A phenylalanine on a target helix, set among aromatic and aliphatic neighbours and flanked by two aspartates, was the landmark of this site. The target was a polymerase nucleotidyl transferase domain-containing protein from Bacteroidota, and the binder was a helical minibinder of 76 residues.

Target sequence: MIDLIKNNTEALASICVEHYVKSLHLFGSAAKGDFNPKKSDLDFVVEFNDAIDPIDYADNFFSLLDALKQLFQKEVDLLSFRALRNQVIISEFNNTKVQLYAA

Starting binder: SAAARRRLQDAVRGAMRSLFKRIYRNPYLTDAQREDFVDEVLVVKEGLFRENRPDEVDAAYDDLKAKIDDQAAANQ

Structure prediction before any mutation:
């Protein structure tokens, strides 16, 4: 997990700039070091900055999802920070989160 | 399956695009109401992705469309 992230830091930052990302965090098994690179999804939480046109939000979100899948060659679970409501997920996020990008 | 996951993503992308247009092009919503509806759109997306049921996307958003329309009518 650490090498996958370290080897892609510049590309990840470029993707985040292109997609109006305020912050991006990894969480869950990959963040804890339990990650099996052959089978586990990568779990991210994203915040977007206010510059994004709301009409473009859906296309921007799914373009970011696809870019992360392509960068890491993994299935990606991409959650919006502002929409977190499930307390099990919130607890896991807060206990394991690793910040990968901040604007 | 990979095919079902792709169909889900495409359906949700289209539904979200439609919902955000409905929220932001409606002149009778307040900015606070728009932000609350955006949050609801995103919460519905999270539930749909967890269930991986592409055939249920339109039904899941129909209640939210009605809420948006009802709120705008109440504000007129």
């Amino acid at each position: 997990m650490i090498d996958l992230i370290k080897n892609n830091t510049e590309a990840l930052a470029s993707i985040c700039v292109e997609h109006y990302v305020k912050s991006l965090h990894l969480f869950g098994s990959a963040a804890k070091g339990d990650f099996n690179p052959k089978k586990s999804d990568l779990d991210f939480v994203v915040e977007f900055n206010d510059a994004i046109d709301p009409i473009d939000y859906a296309d921007n979100f799914f373009s970011l999802l696809d870019a992360l899948k392509q960068l890491f060659q993994k299935e990606v679970d991409l959650l919006s920070f502002r929409a977190l409501r499930n307390q099990v997920i919130i607890s896991e996020f807060n206990n394991t989160k690793v910040q990968l990008y901040a604007a | 399956s990979a095919a079902a996951r792709r169909r889900l993503q495409d359906a949700v992308r289209g539904a979200m695009r439609s919902l955000f247009k409905r929220i932001y092009r409606n002149p009778y919503l307040t900015d606070a109401q728009r932000e609350d509806f955006v949050d609801e759109v995103l919460v519905v997306k999270e539930g749909l992705f967890r269930e991986n049921r592409p055939d249920e996307v339109d039904a899941a958003y129909d209640d939210l469309k009605a809420k948006i329309d009802d709120q705008a009518a109440a504000n007129q």

The binder's first helix crossed that phenylalanine, Phe62, and its second ran past the target's Leu79, Ser80 and Arg82. Each mutant was built on the incumbent, the best design so far, and compared with it. Below, mutated residues are the binder's and the partners they touch are the target's. All structures and binding changes were computed, and none was confirmed by measurement.

## Mutant 1: Q9M+R13K+F49N

Gln9 lay against Phe62 and Leu65 and hydrogen-bonded to Lys69, Arg13 touched Phe62 and formed a salt bridge with Asp59, and Phe49 rested on Phe62. Following these mutations, the binder was predicted to bind far less tightly. Lys13 preserved arginine's contacts, but Met9 kept only Phe62, and Asn49 left it to hydrogen-bond with Asp77. The binder's Arg5 also lost its salt bridge to Glu75. These losses may have added up.

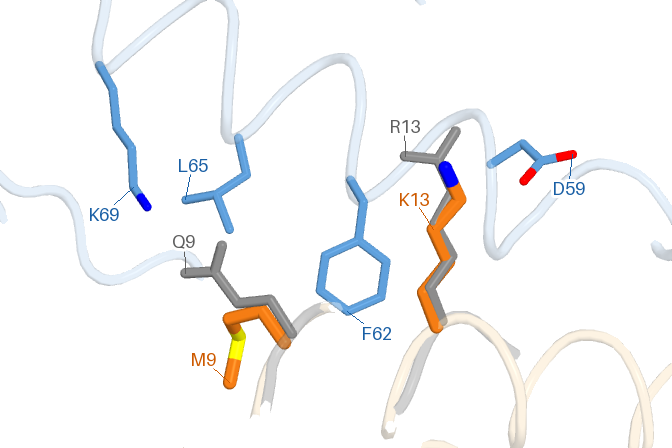
R13K and Q9M beside Asp59, Phe62, Leu65 and Lys69, with old side chains gray, new ones orange and target residues blue. Dashes in these pictures mark polar contacts in a single prediction; only those that persist from model to model count as bonds in the text.

## Mutant 2: R13H+R50Y

Arg13 paired with Asp59 and touched Phe62, while Arg50 only grazed Asn86 and Ile89. Relative to the incumbent, modelled binding was essentially unchanged, and the mutant was not kept. His13 hydrogen-bonded to Asp59 and lay against Ala58 and Phe62, while Tyr50 found no stable partner. A hydrogen bond could apparently stand in for this salt bridge.

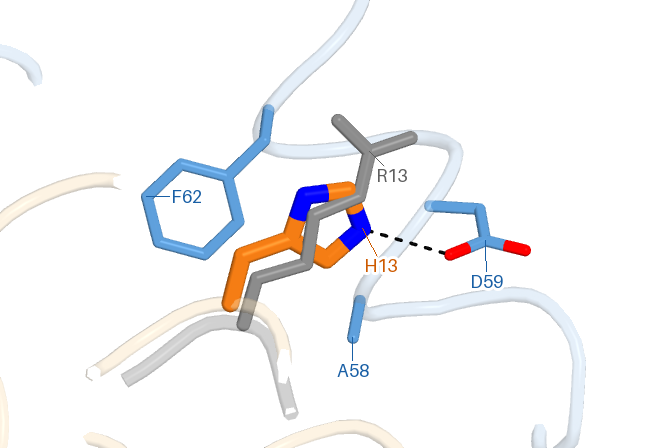
R13H with the target's Ala58, Asp59 and Phe62.

## Mutant 3: F20Y+L42N

Phe20 rested on Tyr57, and Leu42 on Tyr57 and Arg82. Predicted binding after these mutations deteriorated sharply. Tyr20 kept Tyr57 and added Ala58, but Asn42 merely brushed Ala83. Putting a polar amide where leucine had covered an aromatic ring was the likelier cost.

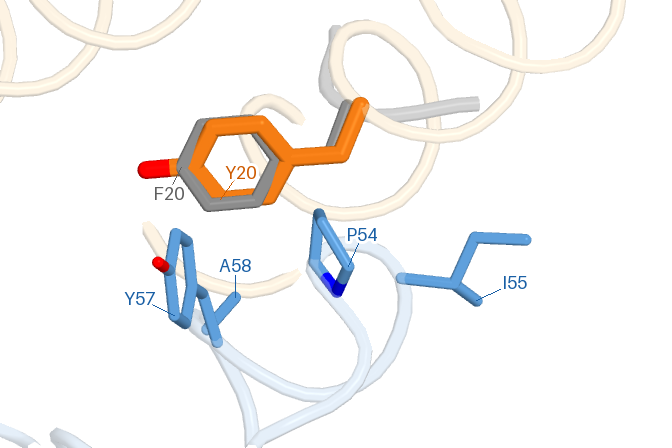
F20Y with the target's Pro54, Ile55, Tyr57 and Ala58.

## Mutant 4: R13Q+V38A

Arg13 again started on Asp59 and Phe62, and Val38 leaned on Arg82. With these mutations, the binder was expected to bind more tightly, and it became the incumbent. Gln13 hydrogen-bonded to Asp59 and still touched Phe62, while Ala38 hardly reached Arg82. The binder's Gln9 gained a hydrogen bond to Asp66, and its Arg25 met Ile55. Smaller side chains may have let the helices settle better, but neither mutation was tested alone.

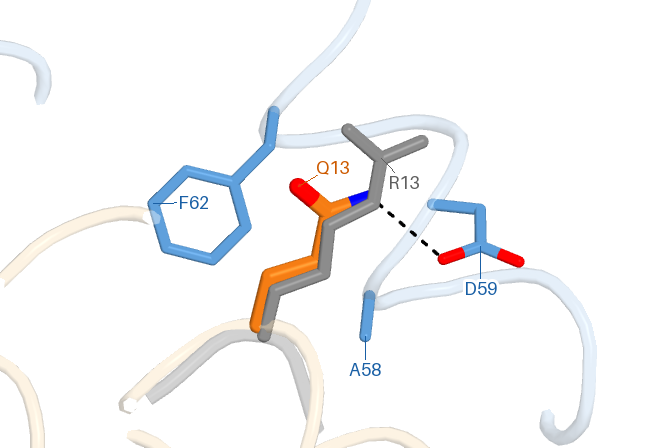
R13Q with the target's Ala58, Asp59 and Phe62.

## Mutant 5: D39T+F49H+R50E

Asp39 formed salt bridges with Arg82 and Arg85, Phe49 touched Phe62, and Arg50 skimmed Ile89. Against the new incumbent, computed binding held level, so nothing was carried forward. Thr39 hydrogen-bonded to Arg82, while His49 and Glu50 made no lasting contact. Neither the salt bridges nor the phenylalanine seemed indispensable here.

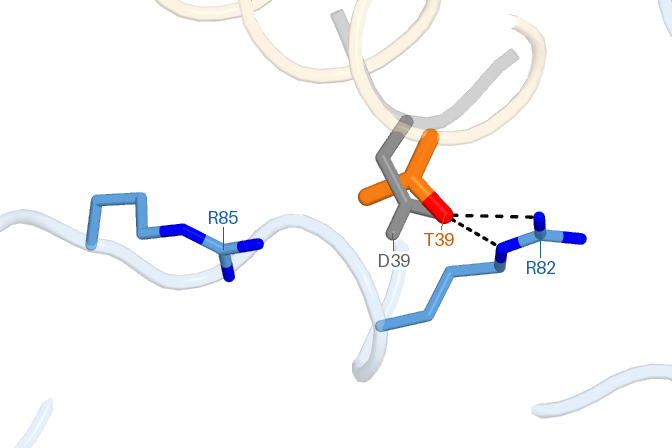
D39T with the target's Arg82 and Arg85.

## Mutant 6: R34K+E46L

Arg34 had no regular partner, and Glu46 lay against Leu79. Modelled binding of the target deteriorated. Lys34 stayed out of contact, while Leu46 touched Leu79 and Ala83. Glutamate had accepted a hydrogen bond from the Ser80 backbone in the starting design, so this spot may have needed a polar tip more than extra nonpolar contact.

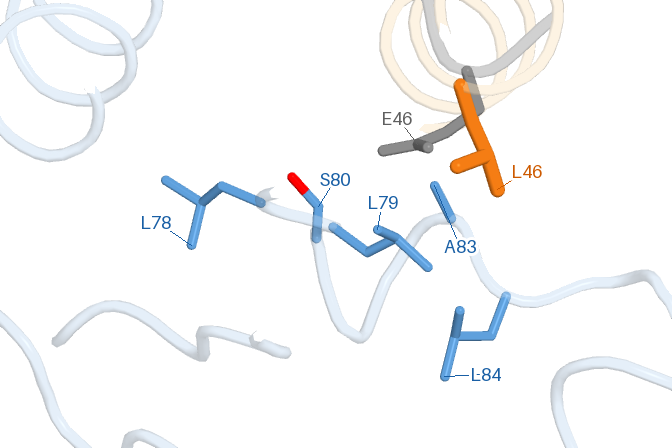
E46L with the target's Leu79, Ser80 and Ala83.

## Mutant 7: A38L+L42F

Ala38 was just within reach of Arg82, and Leu42 sat against Tyr57, Arg82 and Ala83. Following these mutations, the binder was predicted to bind less tightly. It adopted a different pose, with Leu38 on Ala83 and Phe42 on Phe61 and Leu79. The added bulk probably did not fit the original arrangement.

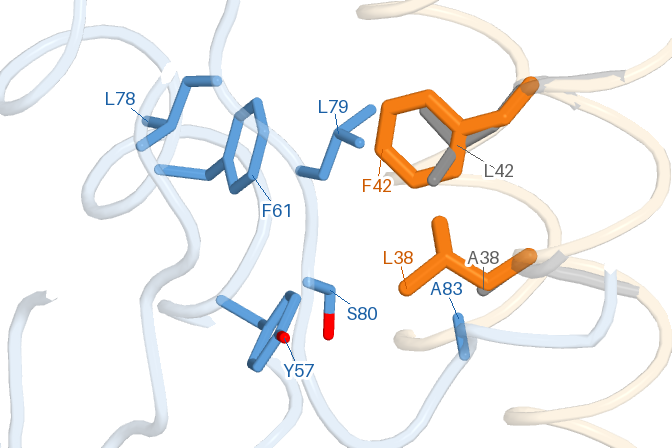
L42F and A38L near the target's Tyr57, Phe61, Leu79 and Ala83, with the old binder laid onto the new pose.

## Mutant 8: M16W+D39Y+V43F

Met16 spanned Tyr57, Ala58 and Phe62, Asp39 paired with Arg82 and Arg85, and Val43 touched Ala83 and Arg85. Relative to the incumbent, predicted binding fell steeply. The complex could not be modelled reliably, leaving no new contacts to interpret. The large aromatic rings may have overcrowded the interface.

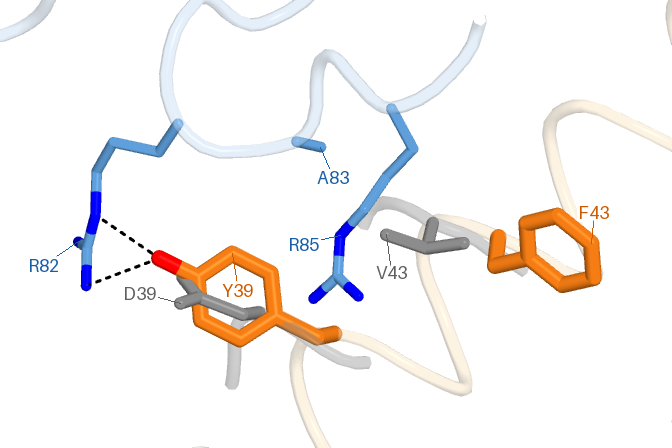
D39Y and V43F with the target's Arg82, Ala83 and Arg85.

## Mutant 9: L42T+E46F+F49M

Leu42 touched Tyr57, Arg82 and Ala83, Glu46 touched Leu79, and Phe49 touched Phe62. Computed binding after these mutations was much weaker. In an altered pose, Thr42 only grazed Leu79, Phe46 lay on Leu79 and Ile89, and Met49 had no stable partner. The second helix had probably lost the side chains that positioned it.

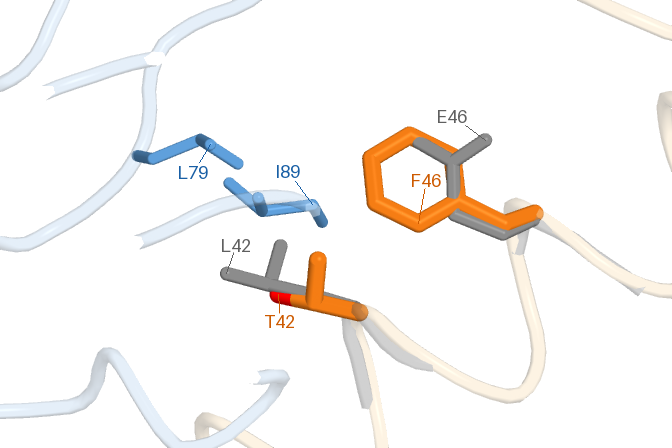
E46F and L42T near the target's Leu79 and Ile89, with the old binder laid onto the new pose.

## Mutant 10: Q13T+R17Q+K45R

Gln13 hydrogen-bonded to Asp59 and touched Phe62, Arg17 formed a salt bridge with Asp59, and Lys45 lay along Phe61. This mutant was expected to bind far less tightly. Thr13 kept only Phe62, Gln17 hydrogen-bonded to Asp59, and Arg45 stayed on Phe61. The binder's Arg5 lost Glu75. Weakening the hold on Asp59 from both positions at once was a plausible cause.

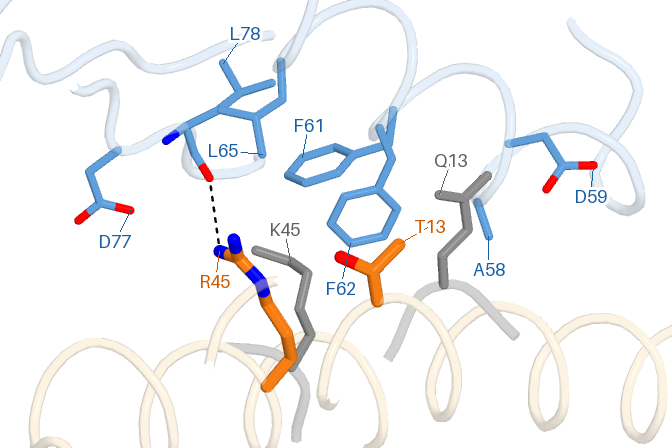
K45R and Q13T with the target's Asp59, Phe61 and Phe62.

## Mutant 11: F20L+K45F+A73R

Phe20 rested on Tyr57 and Lys45 on Phe61, while Ala73, in the third helix, had no steady partner. Relative to the incumbent, predicted binding improved, and this mutant took its place. Leu20 only skimmed Pro54, Ile55, Tyr57 and Ala58, and neither Phe45 nor Arg73 held on to the target, so their own contacts did not explain the gain. Indirect effects may have mattered: the binder's Glu46 reached Phe61, its Tyr24 reached Ile55, and its Arg6 no longer sat near the like charge of Lys69.

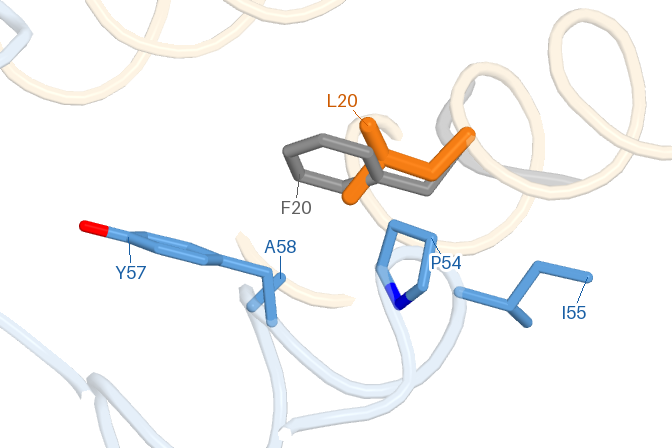
F20L with the target's Pro54, Ile55, Tyr57 and Ala58.

## Mutant 12: Q13P+L20R+A38L

Gln13 engaged Asp59 and Phe62, Leu20 lightly touched the patch around Tyr57, and Ala38 brushed Arg82. Modelled binding deteriorated greatly. Pro13 kept only Phe62, Arg20 lay on Tyr57 and hydrogen-bonded to the Pro54 backbone, and Leu38 grazed Pro54. The binder's Arg6 and Gln9 both lost Asp66. Proline lacks a backbone amide hydrogen and may have distorted the first helix.

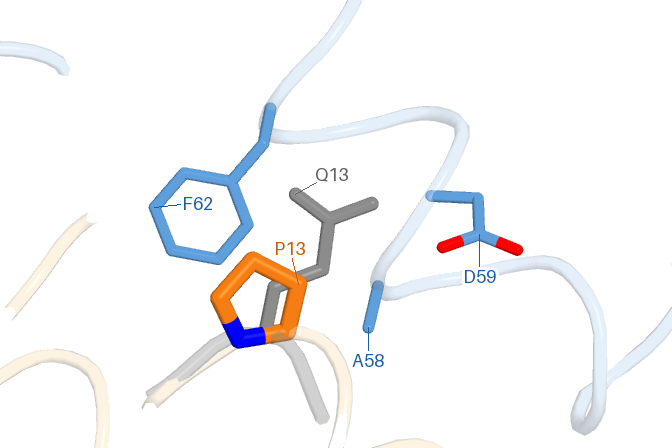
Q13P with the target's Ala58, Asp59 and Phe62.

## Mutant 13: Q9H+R17N

Gln9 touched Phe62 and hydrogen-bonded to Asp66, and Arg17 paired with Asp59. Following these mutations, the binder was predicted to bind about as tightly as the incumbent, which stayed. His9 kept Phe62 but not Asp66, and Asn17 hydrogen-bonded to Asp59. With the binder's Gln13 still present, a neutral donor at position 17 apparently sufficed.

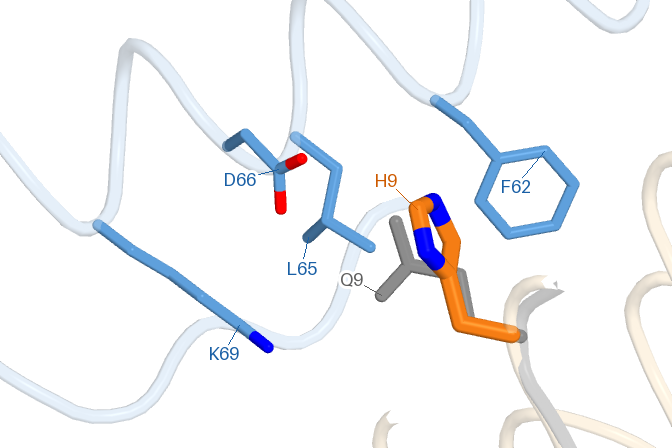
Q9H with the target's Phe62, Leu65, Asp66 and Lys69.

## Mutant 14: Q9Y+K21A+E46R

Gln9 contacted Phe62 and Asp66, Lys21 lay on Ile55, and Glu46 touched Phe61 and hydrogen-bonded to Ser80, including its backbone. Compared with the incumbent, computed binding dropped markedly. No trustworthy pose emerged. Arginine's side chain cannot replace glutamate as a hydrogen-bond acceptor, which may have contributed alongside the other mutations.

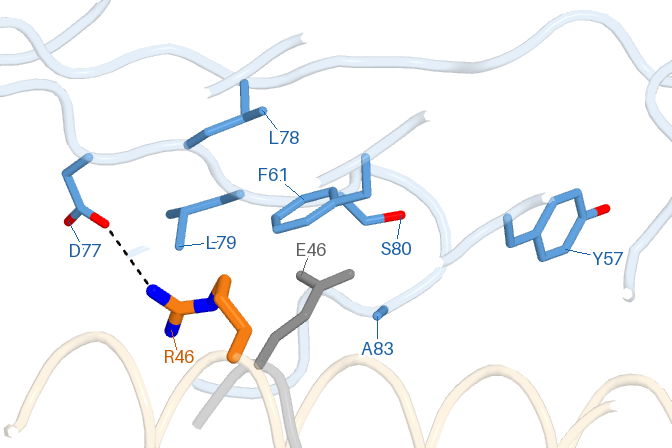
E46R with the target's Phe61, Leu79 and Ser80.

## Mutant 15: K21E+N26S+D36R

Lys21 lay on Ile55, while Asn26, in a loop, and Asp36 had no regular partners. Predicted binding remained comparable, and the incumbent was retained. Glu21 still touched Ile55, and Ser26 and Arg36 stayed uninvolved. The contact at position 21 probably relied on the side chain's carbon stem rather than its charge.

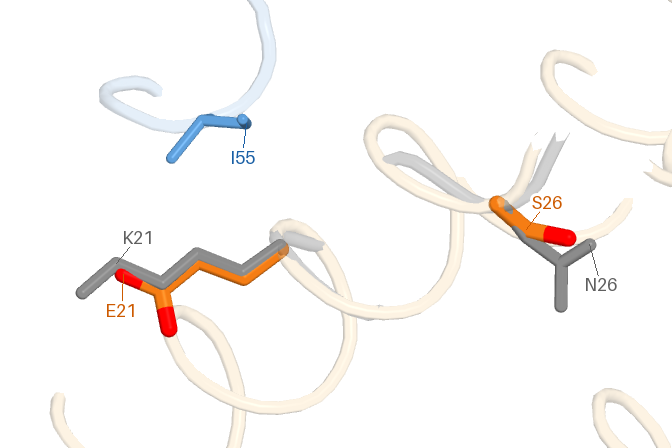
K21E and N26S with the target's Ile55.

## Mutant 16: M16R+L42V

Met16 sat against Ala58 and Phe62, and Leu42 against Tyr57 and Arg82. With these mutations, the binder was expected to bind far less tightly. Arg16 touched Tyr57 and Ala58 but left Phe62, while Val42 kept leucine's partners. A charge in this nonpolar patch was probably costly, and valine, shorter and less suited to helices, may have added to the loss.

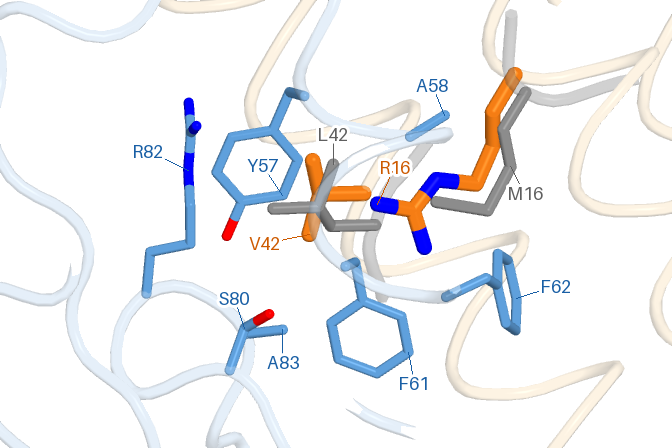
L42V and M16R with the target's Tyr57, Ala58, Phe62 and Arg82.

## The resulting design

The best design was mutant 11, carrying R13Q+F20L+V38A+K45F+A73R. It was predicted to bind far better than the starting design, and its interface was modelled with confidence.

Final binder: SAAARRRLQDAVQGAMRSLLKRIYRNPYLTDAQREDFADEVLVVFEGLFRENRPDEVDAAYDDLKAKIDDQARANQ

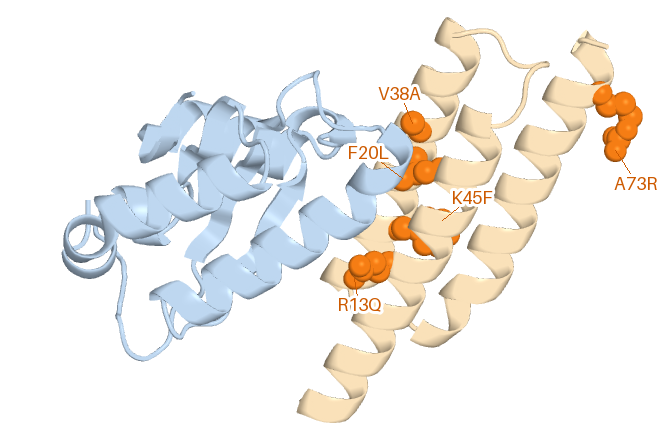
The whole final complex, with the target pale blue, the binder pale orange and side chains that differ from the start as orange spheres.

## What the target wanted

The predictions favored medium-sized nonpolar side chains over the target's aromatic patch: the binder's Val12 and Met16 on Phe62, and its Leu42 on Tyr57 and Arg82. They also favored glutamate at binder position 46, hydrogen-bonding to the target's Ser80. Every mutant that replaced Met16, Leu42 or Glu46 fared worse, although each carried other mutations too.

The target's Asp59 was best served by a hydrogen-bond donor at binder position 13, glutamine in the best design, supported by arginine or asparagine at 17. At the edges, the binder's Arg6 and Gln9 met Asp66, Tyr24 covered Pro54 and Ile55, Asp39 paired with Arg82, Val43 touched Ala83 and Arg85, and Phe49 lay on Phe62 and Leu65. Binder positions 9, 21, 39, 49 and 50 each tolerated some substitution.

The predictions went against mutants with extra bulk at binder positions 16, 38, 42 or 43, a positive charge at 16 or 20, small or polar residues at 42, proline or threonine at 13, or no acceptor at 46. Additional contacts were no guarantee of better predicted binding, and the best design had only alanine at 38 and a lightly touching leucine at 20.